A Helical Minibinder Against an Avidin Family Protein

A binder that lies against β-strands and their bordering loops has to cover nonpolar surface without stranding the polar groups scattered through it, because every buried hydroxyl or charge gives up water and needs a partner. That was the problem posed by this target, an avidin family protein from Methylorubrum.

The target sequence was: MRKPMFEGSWRNECGAEIHLLQYGEAISGTCTPSRAELVAPCRGRILVGSAEGELIGFVTSSSAPGTVTSWTGRLLQAPDLTKPEIYLVYHVVERVTNDLDISRSKEVGSAVFCKYE

The starting binder, 75 residues long, was: QSFADKVEFFVDAVDDPKAQAFFREHGEEYRDLLESLYDIFQRALEASDDPEHLRQVRKVIRLTAQIVFEEALAQ

Computed backbone of the complex, before any changes:
Amino acid sequence: MRKPMFEGSWRNECGAEIHLLQYGEAISGTCTPSRAELVAPCRGRILVGSAEGELIGFVTSSSAPGTVTSWTGRLLQAPDLTKPEIYLVYHVVERVTNDLDISRSKEVGSAVFCKYE
Amino acid sequence: QSFADKVEFFVDAVDDPKAQAFFREHGEEYRDLLESLYDIFQRALEASDDPEHLRQVRKVIRLTAQIVFEEALAQ
Repeated sequence: MRKPMFEGSWRNECGAEIHLLQYGEAISGTCTPSRAELVAPCRGRILVGSAEGELIGFVTSSSAPGTVTSWTGRLLQAPDLTKPEIYLVYHVVERVTNDLDISRSKEVGSAVFCKYE
Repeated sequence: QSFADKVEFFVDAVDDPKAQAFFREHGEEYRDLLESLYDIFQRALEASDDPEHLRQVRKVIRLTAQIVFEEALAQ
């Protein structure tokens, strides 16, 4: 069995969490939002995910509110890191009621998730 | 594995009695989703070869099942 670089639970500075399973190159898991009242892009289940070495990509969805979010990133490998970290870029697409709104993303952002426990 | 067995898998995964009732009473309505998740989770359980790894697998199963219930409730 290949070493599961991404398997585990990861938290960003806002308290949002991703909980990953890895089997070979396949990624699955869930995201839970932070308790912050502002944007919570990390909610839902991973629909599909894959890893290639230190690179990772996955898609999450949530129905309340209706969103699909893409996530791509890489494992941070600096020798002075005391715990593994993942740098992720995400793009949230939200269900809209207006055709003009469909052409705009609701949020693009990035986050660093640190392995915990 | 019958679908009833797969429903009980999710019932056993969550601690929340309301989620347990949801899976028993409404699981058929989510058959395709639950069967897909069951396949993923069974493969993860079968691949798990130590207690720490198994703990993470069961954590992800529980959290995912809870989210399925909570999102269905919000509909």

All structures and binding outcomes here were estimated by computation, and none was measured. At each step, a script made substitutions in the baseline, the best design up to that point.

Step 1. Ile67Asn, in the binder's third helix, lowered predicted affinity. Neither the start nor the variant could be placed reliably on the target, so no contact explained the loss. A branched hydrocarbon had become a polar amide that is less favorable in helices, and either property might have mattered. Ile67 stayed.

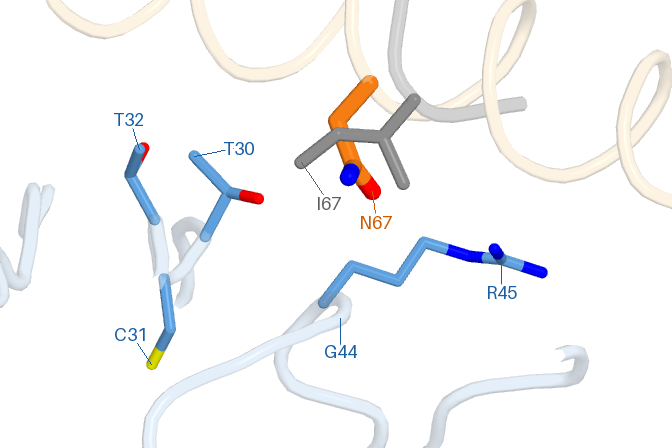
Ile67Asn near target Thr30, Gly44 and Arg45, with the old side chain gray, the new one orange and target residues blue. These views use one predicted model apiece and draw its polar contacts as dashes; the discussion ignores those that don't recur across predictions.

Step 2. With Leu33Ala + Val60Ile, in the second and third helices respectively, the modelled interaction got weaker. One nonpolar side chain shrank and another grew, but the docking remained uncertain and the two effects could not be separated. Both were dropped.

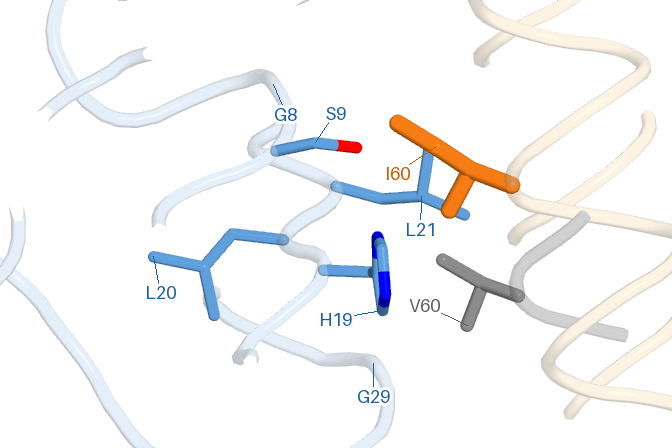
Val60Ile near target His19, Leu21 and Gly29.

Step 3. Arg43Lys, in the binder's second helix, was predicted to bind better. The lysine kept the positive charge and made no consistent contact with the target, so the gain had no evident contact behind it. This variant became the baseline, and its placement was now clear enough to examine.

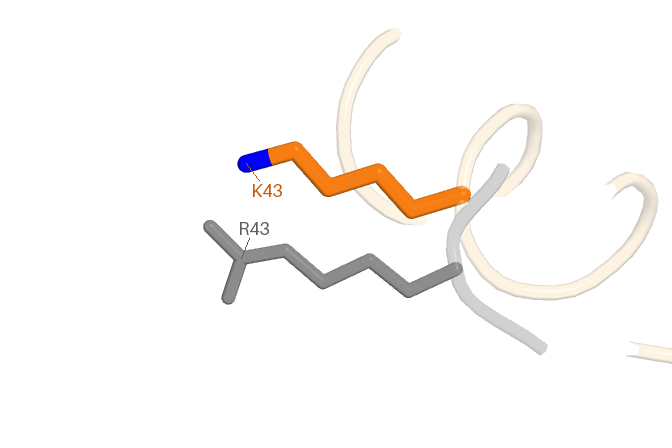
The binder's Arg43Lys, with no target residue close enough to be drawn.

Step 4. Leu63Met + Glu71Met, both in the third helix, made predicted affinity much lower. In the baseline, Leu63 rested on target His19 and Thr30, while Glu71 hydrogen-bonded to target Ser62 and Ser63, including the latter's backbone. The variant had no dependable placement. Methionine is a poor substitute for a carboxylate among hydroxyls, though the change at 63 may also have contributed. The pair was discarded.

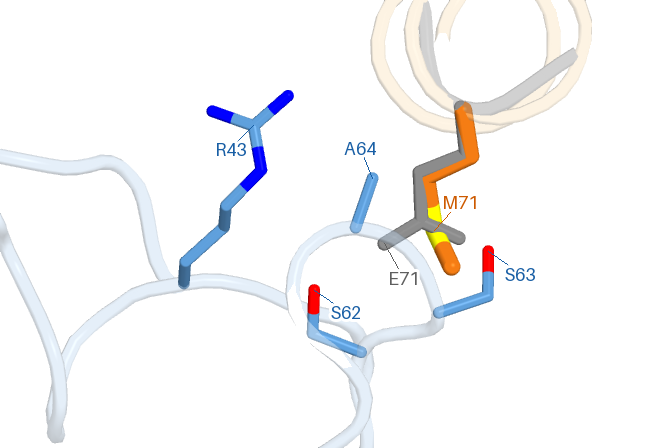
Glu71Met laid onto the earlier design's pose, near target Arg43, Ser62 and Ser63.

Step 5. Thr64Arg + Glu71Tyr, again in the third helix, was predicted to bind far worse. Thr64 had only grazed target Thr30, whereas Glu71 had held the two serines. With a long cation at one position and a bulky ring at the other, the binding arrangement became uncertain. Either could have been responsible, and neither was kept.

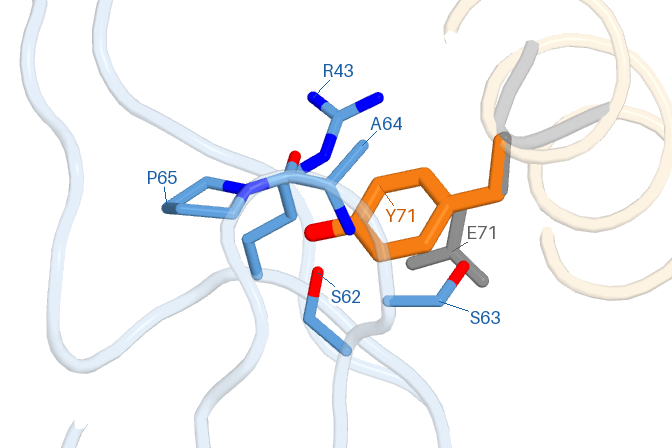
Glu71Tyr laid onto the earlier design's pose, near target Ser62, Ser63 and Pro65.

Step 6. Gln56Asn + Leu63Ile, in the third helix, raised predicted affinity. Gln56 had hydrogen-bonded to target Ser9 and the backbones of Gly8 and Leu20, and had lain against Gly8 and Leu21. The shorter asparagine instead touched and hydrogen-bonded to target Glu7. Ile63 covered target His19 and Thr30 as leucine had, while the binder's Lys59 slipped off His19. The contacts did not reveal which substitution helped, and both entered the baseline.

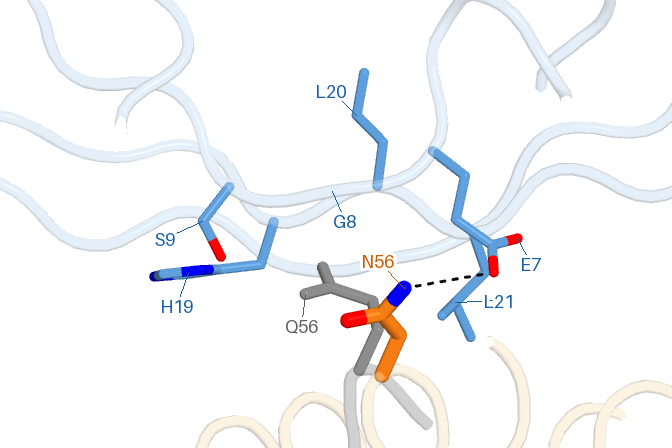
Gln56Asn near target Glu7, Gly8, Ser9 and Leu21.

Step 7. Leu37Met + Glu71Ala weakened the modelled interaction sharply. Leu37, in the second helix, had just brushed target Arg45. Glu71 was still bonded to target Ser62 and Ser63, which alanine's methyl group could not replicate. The variant could not be docked with confidence, plausibly for that reason, although Met37 was not tested alone. The baseline stood.

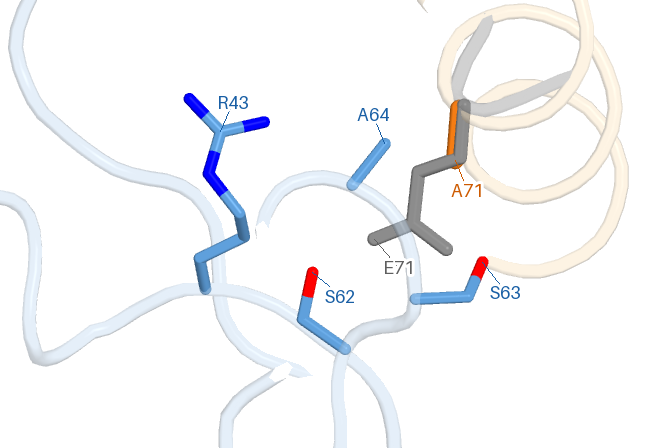
Glu71Ala laid onto the earlier design's pose, near target Ser62, Ser63 and Ala64.

Step 8. After Glu71Asp, predicted affinity was lower. Aspartate kept a hydrogen bond to target Ser63 and contact with Ala64, and it formed a salt bridge with target Arg43. However, it lost the bonds to Ser62 and the Ser63 backbone. The acid seemed enough to preserve a defined placement, while glutamate's extra methylene apparently suited the site better. Glu71 was retained.

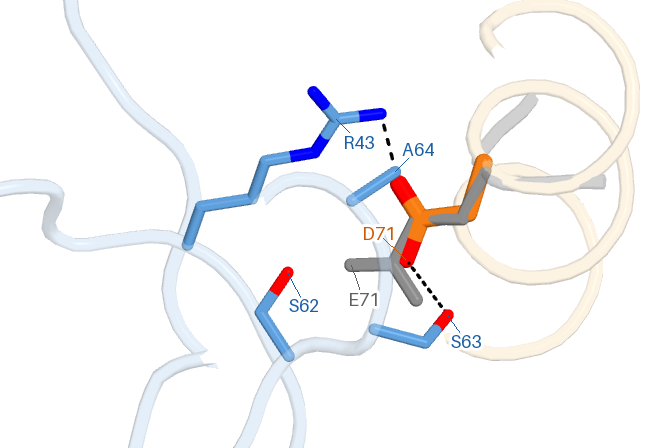
Glu71Asp near target Arg43, Ser62, Ser63 and Ala64.

Step 9. For Ile63Val + Glu71Ser, the prediction was much worse binding. Valine offered less hydrocarbon where Ile63 had covered target His19 and Thr30, and serine lacked the charge and reach that Glu71 had brought to the target's serines. No reliable placement remained, and the loss could not be divided between the substitutions. Both were set aside.

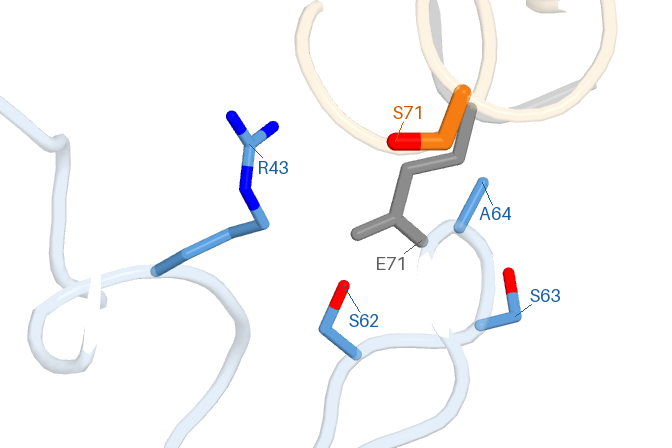
Glu71Ser laid onto the earlier design's pose, near target Arg43, Ser62 and Ser63.

Step 10. His53Asn, early in the third helix, brought a large fall in predicted affinity. The histidine had leaned on target Glu7 and hydrogen-bonded to it, while the asparagine variant had no settled position on the target. An amide can also donate hydrogen bonds, so the ring's reach or shape probably mattered. His53 stayed.

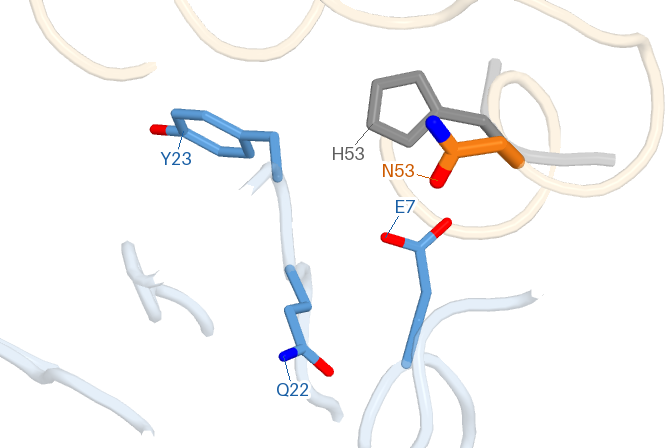
His53Asn laid onto the earlier design's pose, near target Glu7, Gln22 and Tyr23.

Step 11. Ala44His, in the second helix, made the modelled interaction far stronger. Alanine had touched only target Tyr23, whereas histidine spread across Leu21, Gln22 and Tyr23. Its flat, partly polar ring plausibly suited that mixed surface. Elsewhere, binder Phe41 met target Leu21, Lys59 returned to His19, and Glu70 formed a salt bridge with target Arg43. Binder His53 and Asn56 lost packing against target Glu7, and Glu71 lost its hydrogen bond to Ser62. This shifted interface became the baseline.

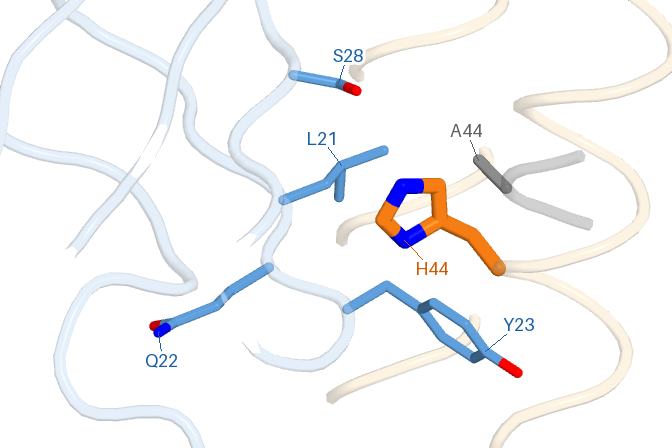
Ala44His near target Leu21, Gln22, Tyr23 and Ser28.

Step 12. Lys59Arg, in the third helix, left predicted affinity about the same. Arginine preserved lysine's hydrogen bond to target Ser9 and its contact with His19, but not its salt bridge with Glu117. The bridge from binder Glu70 to target Arg43 also disappeared. These ion pairs seemed to add little, perhaps because water competed for them. The baseline kept Lys59.

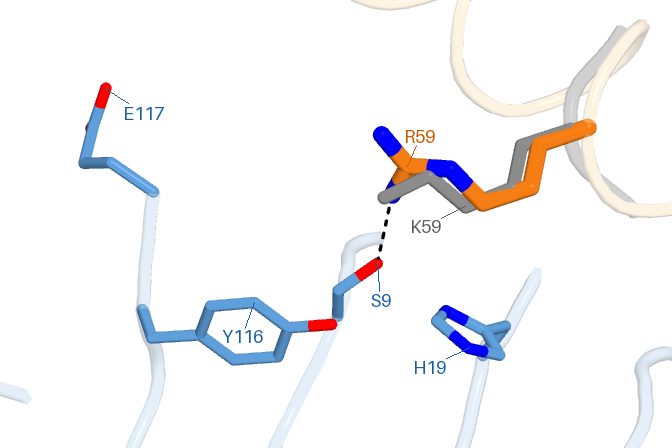
Lys59Arg near target Ser9, His19 and Glu117.

Step 13. With Glu71Val, the design was predicted to bind far worse. By now Glu71 merely rested against target Ser63, yet replacing it left the docking uncertain. That modest contact did not account for so large a loss. The missing charge may have mattered, as may valine's poorer fit in a helix. The substitution was rejected.

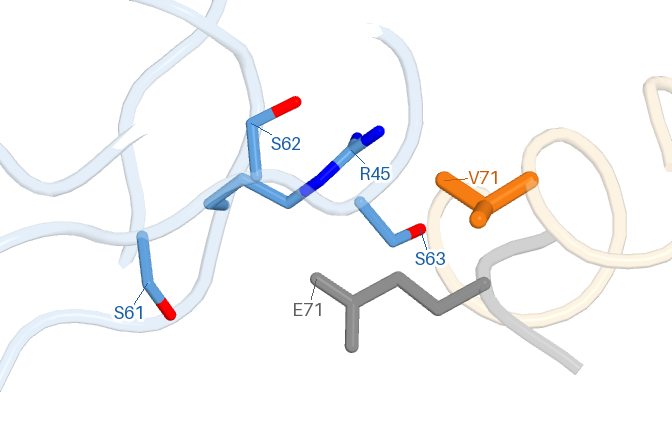
Glu71Val near target Arg45, Ser62 and Ser63.

Step 14. Ile67Val gave a weaker modelled interaction. Isoleucine had lain against target Gly44 and Arg45, while the smaller valine touched Thr30 instead. Binder Leu33, Asn56 and Thr64 picked up contacts, but Lys59 left target His19, Glu70 lost its salt bridge and Glu71 left Ser63. Together with the earlier asparagine, this suggested that position 67 needed isoleucine's full nonpolar bulk, and Ile67 remained.

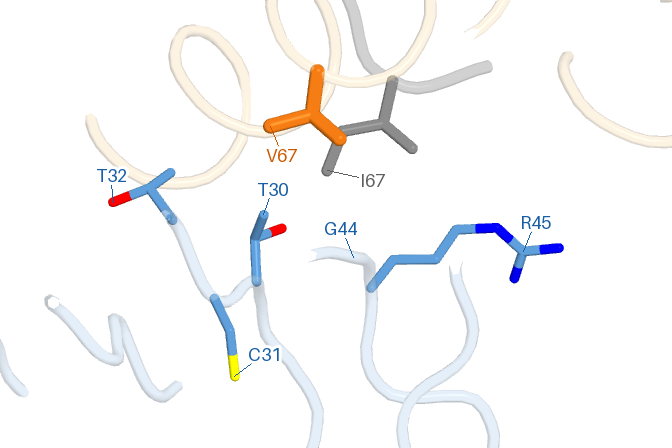
Ile67Val near target Thr30, Gly44 and Arg45.

Step 15. Glu70Asp, late in the third helix, made no appreciable difference to predicted affinity. The shorter acid gave up the salt bridge with target Arg43 and found no lasting partner, again suggesting that this bridge was dispensable. The baseline was unchanged.

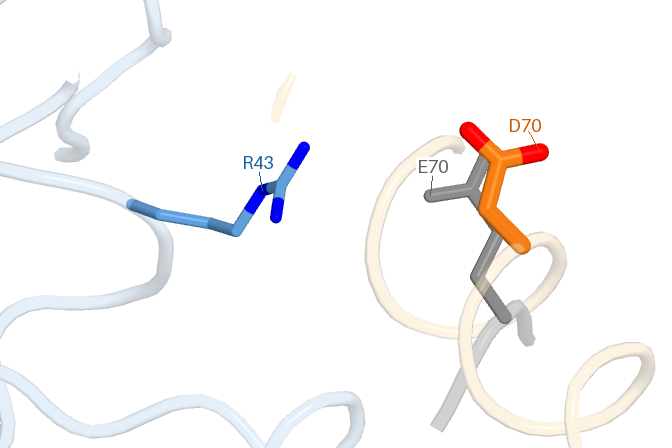
Glu70Asp near target Arg43.

Step 16. With Ile40Leu + Lys59Arg, predicted affinity was higher. Position 40, in the second helix, only skimmed target Ser28 before and after. Arg59 again kept target Ser9 and His19 and lost the bridge to Glu117. Since Lys59Arg alone had been neutral on this baseline, the gain likely came from Leu40, by itself or with arginine. The contacts did not explain it, though leucine generally favors helices more than isoleucine. Both were carried forward.

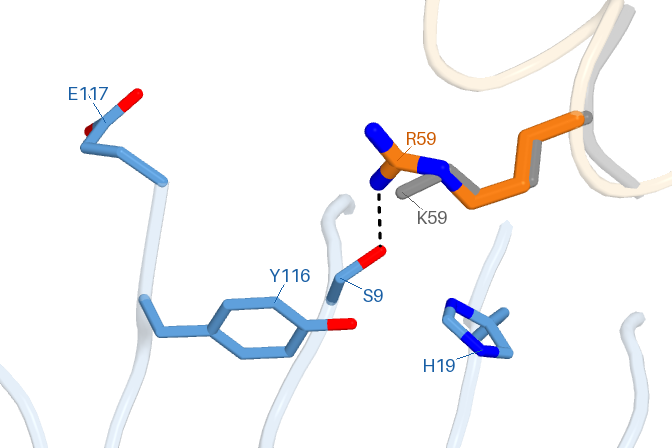
Lys59Arg near target Ser9, His19 and Glu117.

That design was the best overall. It carried Ile40Leu + Arg43Lys + Ala44His + Gln56Asn + Lys59Arg + Leu63Ile, had a confidently modelled interface, and was predicted to bind far better than the start.

Its sequence was: QSFADKVEFFVDAVDDPKAQAFFREHGEEYRDLLESLYDLFQKHLEASDDPEHLRNVRRVIRITAQIVFEEALAQ

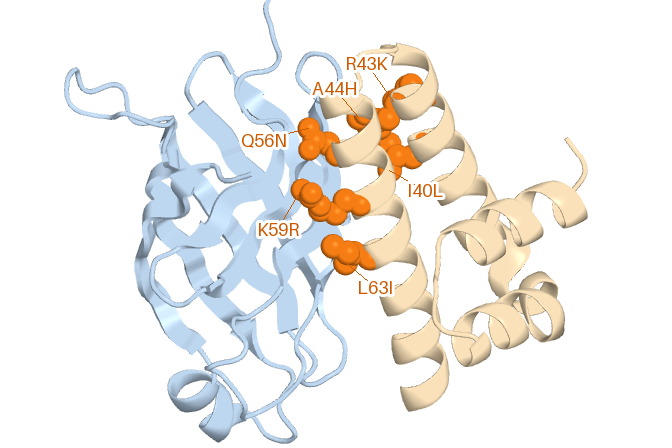
The whole final complex, with the target pale blue, the binder pale orange and side chains that differ from the start as orange spheres.

For this target, the predictions favored a nonpolar center with carefully sized polar residues at its ends. Binder Phe41, Val57, Val60 and Ile63 covered the strands around target His19, Leu21, Gly29 and Thr30, and Ile67 extended that cover to target Arg43, Gly44 and Arg45. Histidine at binder position 44 was much preferred to alanine over target Leu21, Gln22 and Tyr23, with the binder's Lys43 and Ala47 also resting on the tyrosine.

At one end, the predictions favored binder His53 facing target Glu7, with Asn56 alongside. At the other, they favored glutamate at 71 beside target Ser63. Position 59 accepted either long cation against target Ser9 and His19, and position 70 accepted either acid. The changes to avoid were shrinking Ile67 or making it polar, trading His53 for asparagine, and shortening Glu71 or removing its charge. Salt bridges to target Arg43 and Glu117, by contrast, came and went without being a useful guide to predicted affinity.